# Designing a minibinder for ribonuclease P subunit p14

The binder covers an exposed strand near the N-terminus of its target, ribonuclease P protein subunit p14 (isoform X2) from Scomber. It also spreads over the neighbouring strands and a leucine-rich helix near the C-terminus.

Target sequence: MKSDNKKDEPAVFKRVVSKNASPYNYMKVSLVLEDESTRLTAIELKQFIITGLKSLYGEVGAALSFDLLKYDEDTLTAFLRVSSRGLVKLWSSLTLLGFYQNQACAFRVLQVSPFLLALTGNSRDLQLD

Starting binder, 92 residues: DEEYETYEGEYKGIKFRIPVPIEDEDDDEDVEGFIELRLPDNLVKVIAAAMSEAGSDEFTLYDLNLDEYIFSGSKEEVIDKMIEIVNQYLNQ

Predicted complex (target, then binder):
């Protein structure tokens, strides 16, 4: 496939000034399942987490916004983004999820940071785990 | 109360932003920005992130697909590189 990377990028930037922009926290999590062959798509994982939020906090909790920014289906390892005010709700919901499709499971919260790149630098051996 | 200058842009439908502290800025905090892809079904994916450590005016750029740092330079050079990455992604 041919690519025409002609410089037609008129970068349009705007300067936005804000105080204490709405801060985020990032979580590196892995899902451990009893059946090690089970896999979830990104959509299935996000929906599963939403069920935990709904179960613990009702429909208000199901409206908590979070993003799945990176996900490895082979290791079931994900990077989640959530507002700092929602962090405890999301973390609590992950901790309480114990079953997926009638098999035992557990989320492991491996790291939490206000910076996404901190989740990638735990070890030089494997950039992302 | 800290003020932030956020450089926000959009290129071929992909949003990106880099927040930079304005006042007495330097040194006290790291600064991080992203290339975010807005996907169907309300999914978001970050394909690259840039960071400047406290006390530095140099940004480093990390490619989340390659899992490695791929570039370093000034804020403006990193923004240009991010636009290049977006364009390469859109042309695949």
């Amino acid at each position: 496939m041919k690519s025409d990377n002609k410089k037609d990028e008129p970068a349009v930037f705007k300067r936005v000034v804000s105080k204490n922009a709405s801060p985020y926290n990032y979580m590196k999590v892995s899902l451990v399942l009893e059946d090690e062959s089970t896999r979830l798509t990104a959509i299935e994982l996000k929906q599963f987490i939403i069920t935990g939020l709904k179960s613990l906090y009702g429909e208000v909790g199901a409206a908590l916004s979070f993003d799945l920014l990176k996900y490895d289906e082979d290791t079931l390892t994900a990077f989640l983004r959530v507002s700092s005010r929602g962090l405890v709700k999301l973390w609590s919901s992950l901790t309480l999820l114990g079953f997926y499709q009638n098999q035992a499971c557990a989320f492991r919260v491996l790291q939490v940071s206000p910076f996404l790149l901190a989740l990638t630098g735990n070890s030089r051996d494997l950039q992302l785990d | 109360d800290e003020e932030y200058e956020t450089y926000e842009g959009e290129y071929k439908g992909i949003k990106f932003r880099i927040p930079v502290p304005i006042e007495d800025e330097d040194d006290d905090e790291d600064v991080e920005g992203f290339i975010e892809l807005r996907l169907p079904d309300n999914l978001v994916k970050v394909i690259a992130a840039a960071m400047s450590e406290a006390g530095s005016d140099e940004f480093t750029l990390y490619d989340l697909n390659l899992d490695e740092y791929i570039f370093s330079g000034s804020k403006e050079e990193v923004i240009d590189k991010m636009i290049e990455i977006v364009n390469q992604y859109l042309n695949q």

Structures and outcomes here come from computation, not from measurement. Target residues are always marked as such; all others belong to the binder.

## The edge strand and the sheet

The E8G, E36P, L43I variant's affinity is estimated to be lower than that of the starting design. G8 keeps the backbone hydrogen bond to target K14, but P36 cannot make the salt bridge to target R81. Position 43 moves from target I43 to target A42, L68 and L69 as the binder shifts and its backbone pairing rearranges. No single change can be blamed.

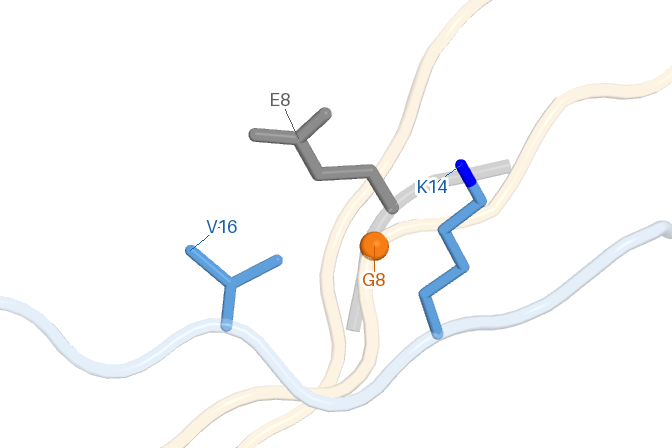
E8G near target K14 and V16, with the old side chain gray, the new one orange and target residues blue. Only one of the repeated predictions is pictured each time, with dashes for its possible hydrogen bonds; the text goes by what most predictions agree on, which may be fewer bonds.

## The helix and its surroundings

With Y62I and D67R, affinity will probably decrease sharply. Y62 lies against target L117 and T120, and D67 forms a salt bridge with target K70. The variant has no reliable placement, perhaps because it loses the ring and sets an arginine beside that lysine.

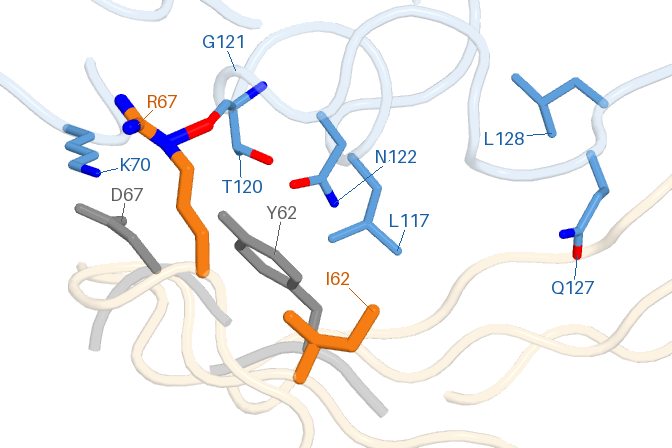
D67R and Y62I with target K70, L117 and T120.

The Y62F variant's affinity probably sinks below that of the starting design. Only a hydroxyl is removed, yet the ring leaves target L117 and T120 for target N122. This suggests that the whole tyrosine, polar tip included, helps seat this position.

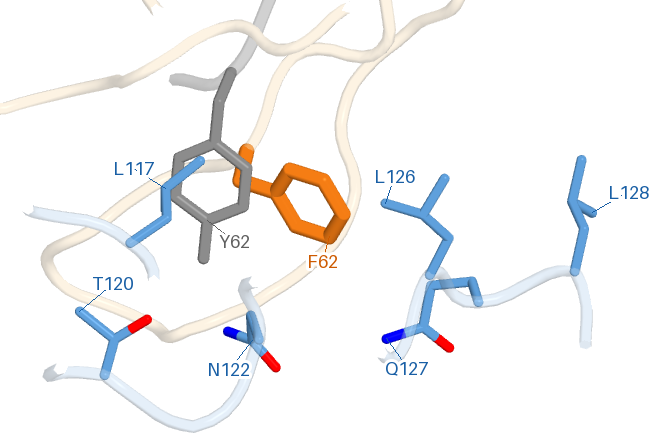
Y62F among target L117, T120 and N122.

Y4K, E32L and E36R together give an estimated affinity far below the starting design's, with no dependable pose. Y4 pairs with target S18 through its backbone, which lysine could also do. Likelier costs are the hydrogen bonds from E32 to the backbone of target L116 and L117, which a leucine side chain cannot make, and a positive R36 facing target R81.

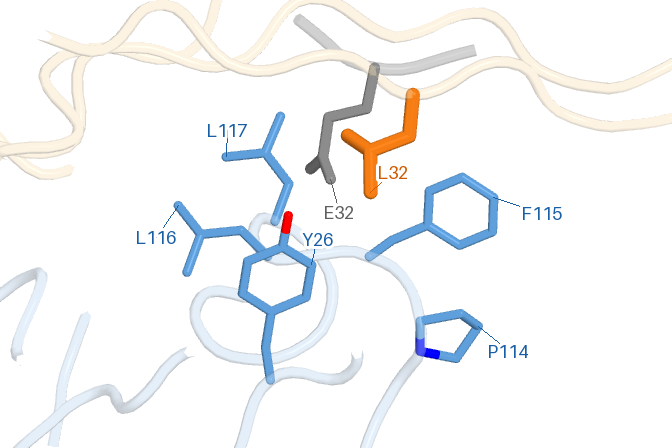
E32L laid onto the earlier pose, near target F115, L116 and L117.

In the event of Y62D, L64K and D67N, affinity will probably fall steeply. The model cannot settle on a complex. Aspartate is a poor chemical match for target L117, asparagine gives up the salt bridge to target K70, and K64 adds positive charge where the backbone bonds to that same lysine. Each may contribute.

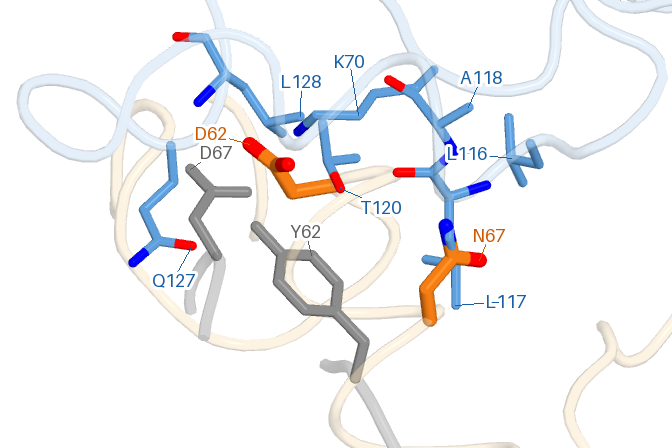
Y62D and D67N laid onto the earlier pose, near target K70, L117 and T120.

## The target's N-terminal loop and other anchors

With Y11L, affinity probably rises above that of the starting design. Tyrosine rests against target E9, whereas leucine meets target A11, a plausible nonpolar match. Elsewhere, L64 gains packing against target K70. This becomes the best design so far.

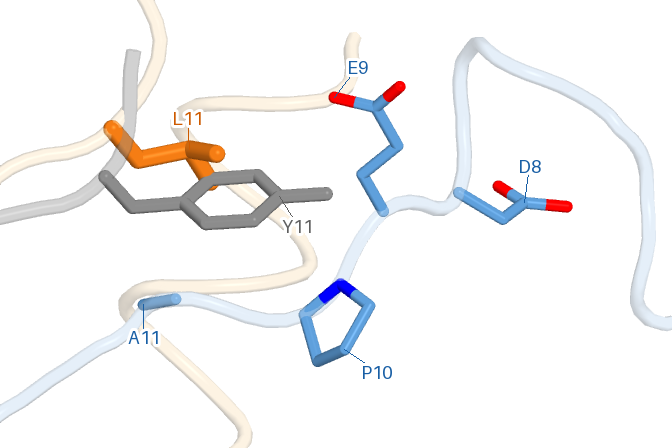
Y11L beside target E9, P10 and A11.

The L64A, N87E variant's affinity is estimated to be far lower than that of the best design so far, and its placement is uncertain. Alanine could keep the backbone bond to target K70 but offers little packing. N87 touches target P10 and bonds to the backbone of target A11; glutamate lacks its amide donor and brings charge near an acidic stretch.

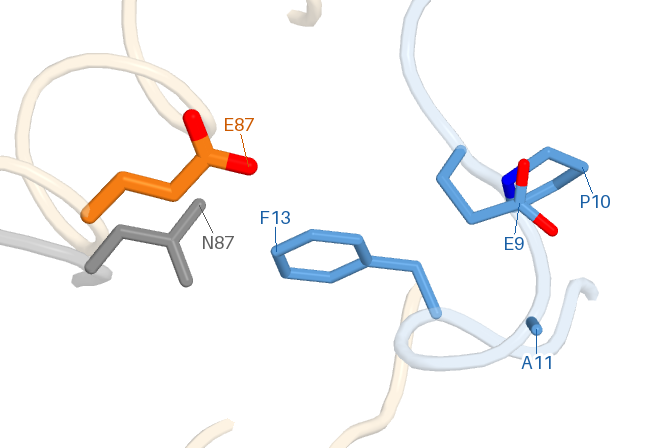
N87E near target E9, P10, A11 and F13.

Given E32Q and E36K, affinity will probably drop heavily. No convincing pose emerges. Glutamine can still form hydrogen bonds, but a carboxylate may better suit the backbone of target L116 and L117 at the start of the helix. Lysine also reverses the charge facing target R81, so the two effects cannot be separated.

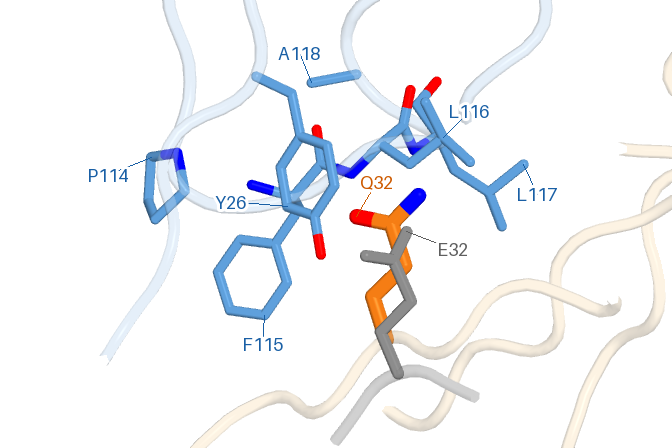
E32Q laid onto the earlier pose, beside target F115, L116 and L117.

## Around target F13 and the binder's loops

The F16I variant's affinity probably stays level with the best design so far. F16 contacts target A11 and F13; isoleucine keeps only the latter, which I18 now also touches. An aromatic ring seems unnecessary here. The change is not kept.

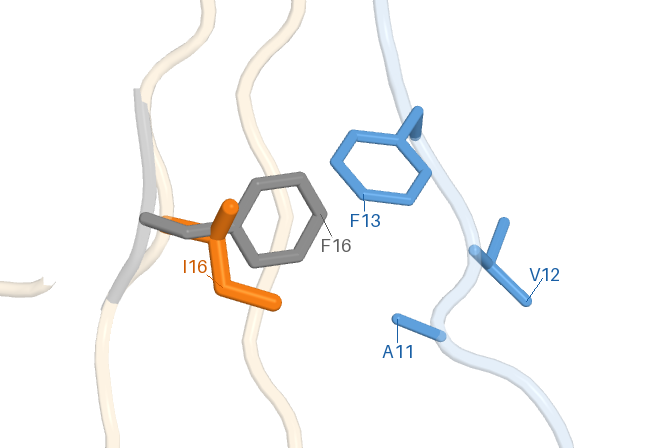
F16I next to target A11 and F13.

With E58L, affinity is estimated to be close to that of the best design so far. Neither side chain makes a lasting target contact from this loop. Elsewhere, V86 reaches target F13 and R38 approaches the like charge of target R81, with no evident net effect. E58 stays.

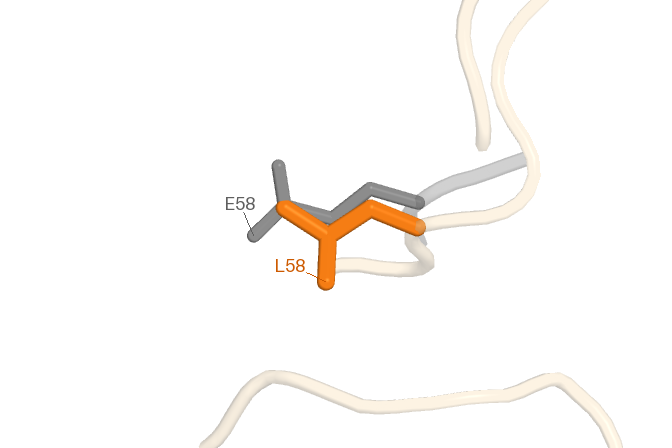
E58L, with no target residue close enough to be drawn.

In the event of E8L, F16I and E53L, affinity will probably increase. L8 retains the backbone bond to target K14, and I16 and I18 meet target F13. L53 reaches target L128, where glutamate had no stable contact. M51 and T60 also engage the target's tail, although Y62 leaves target T120. Since F16I alone is neutral, the gain may involve either new leucine or the combination. All three changes carry forward.

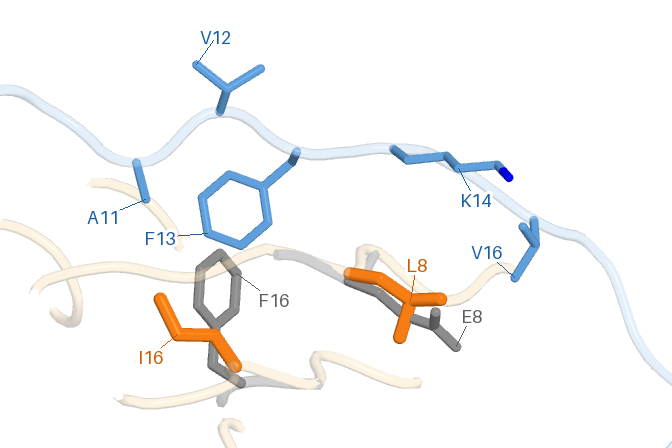
E8L and F16I with target F13, K14 and V16.

## The sheet face and its borders

The I22Y, F34R variant's affinity probably falls below the best design so far. Position 22 touches target V17 either way. F34 packs against target Y26 and L116, whereas arginine hydrogen-bonds to target Y26 and sits near target R81. Lost packing and charge repulsion may outweigh the new bond.

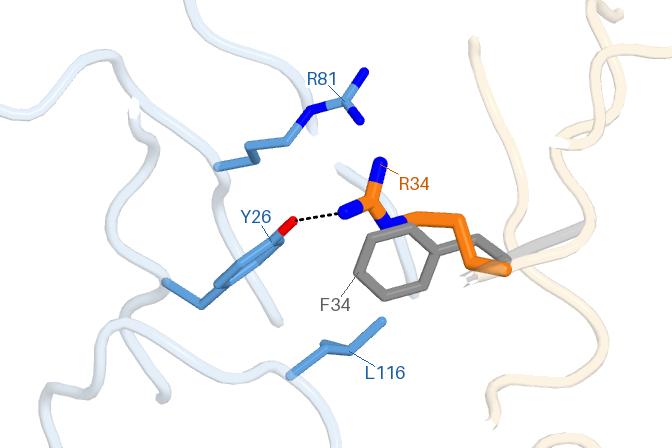
F34R among target Y26, R81 and L116.

For E32G with Y62F, estimated affinity is far lower than that of the best design so far, and no trustworthy complex appears. Glycine removes the side chain that grips target F115, L116 and L117. Y62 here touches target L117, N122 and L126. Y62F alone was less damaging on the starting design, which points to an added cost from E32G.

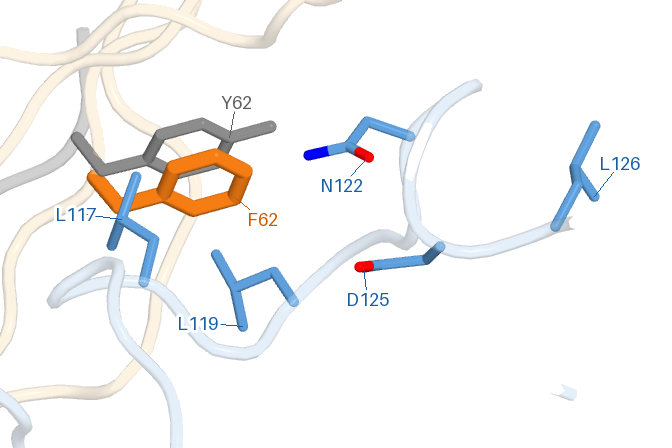
Y62F near target L117, N122 and L126.

With E2L, L8E and E32G, affinity will probably decline greatly. The binder again lacks a clear position. E2 and L8 bond to target N20 and K14 through backbone atoms that remain available, and E8 was present in earlier well-placed designs. Losing the E32 hydrogen bonds is therefore the leading suspect.

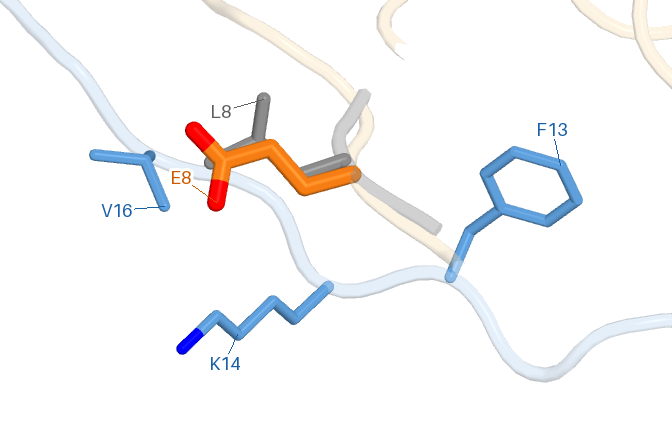
L8E alongside target F13, K14 and V16.

The F34W, L43M variant's affinity probably climbs above the best design so far. Tryptophan trades target Y26 and L116 for target Y24. Flexible methionine keeps target I43 and adds target A42, K46 and L68, perhaps filling that groove better. Y62 regains target T120 and L64 reaches target F79, while some tail contacts fade. Both changes are kept, with the credit undivided.

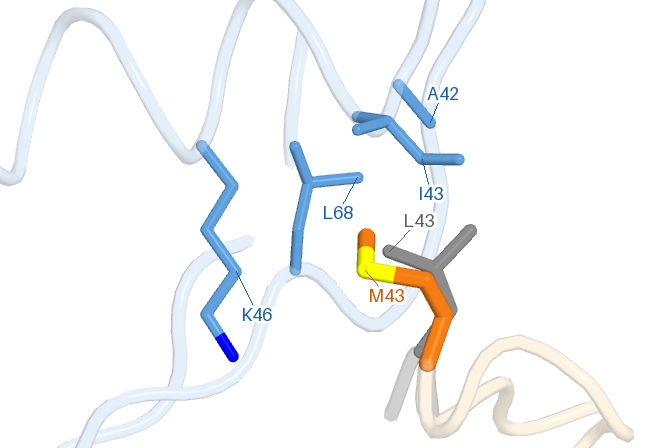
L43M among target A42, I43, K46 and L68.

With E5Q and Y62T, affinity is estimated to be far lower than that of the best design so far. Q5 still lies against target R15 but loses the salt bridge. The small T62 holds target L117 without reaching target T120. Either loss could matter.

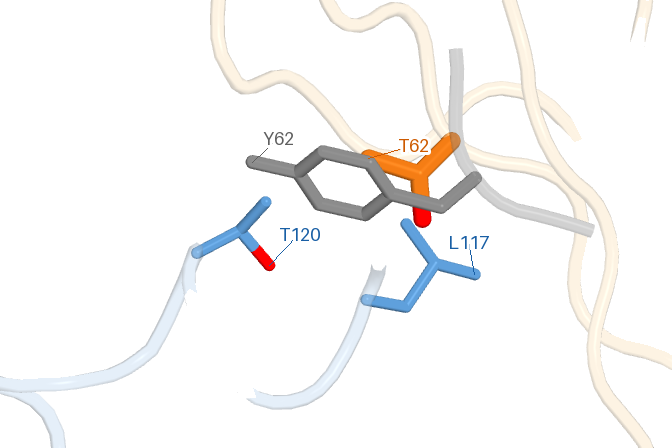
Y62T beside target L117 and T120.

## What this target wants

The best design overall carries E8L, Y11L, F16I, F34W, L43M and E53L. Its interface is modelled with confidence, and its predicted binding is far better than at the start.

Final binder: DEEYETYLGELKGIKIRIPVPIEDEDDDEDVEGWIELRLPDNMVKVIAAAMSLAGSDEFTLYDLNLDEYIFSGSKEEVIDKMIEIVNQYLNQ

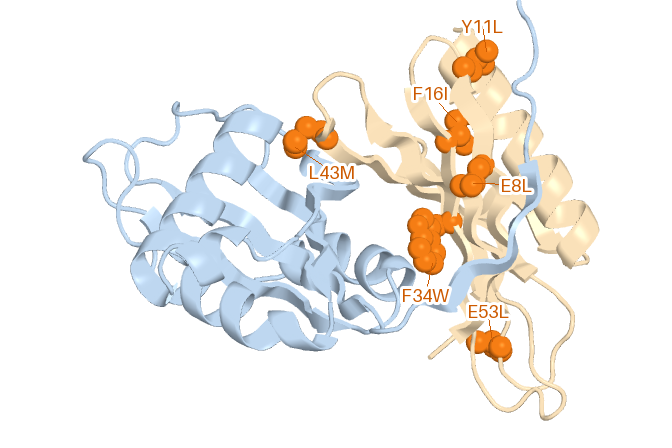
The whole final complex, with the target pale blue, the binder pale orange and changed side chains as orange spheres.

The predictions favor keeping the backbone pairing from binder positions 2, 4, 6 and 8 to the target's edge strand, and from V46 to target L69. They favor glutamate at 32 against the start of the helix and tyrosine at 62 on target L117. Acidic E5, E36 and D67 complement target R15, R81 and K70, though none of these acids is tested alone.

Nonpolar side chains suit the remaining patches: leucine at 11, phenylalanine or isoleucine at 16 against target F13, an aromatic at 34 and methionine at 43. Leucines at 8 and 53 are also favored, but only as part of a group.

The predictions argue against replacing E32 or Y62, disturbing L64 and N87 together, or putting positive charge at 34, 36 or 67, where it would face the target's basic residues.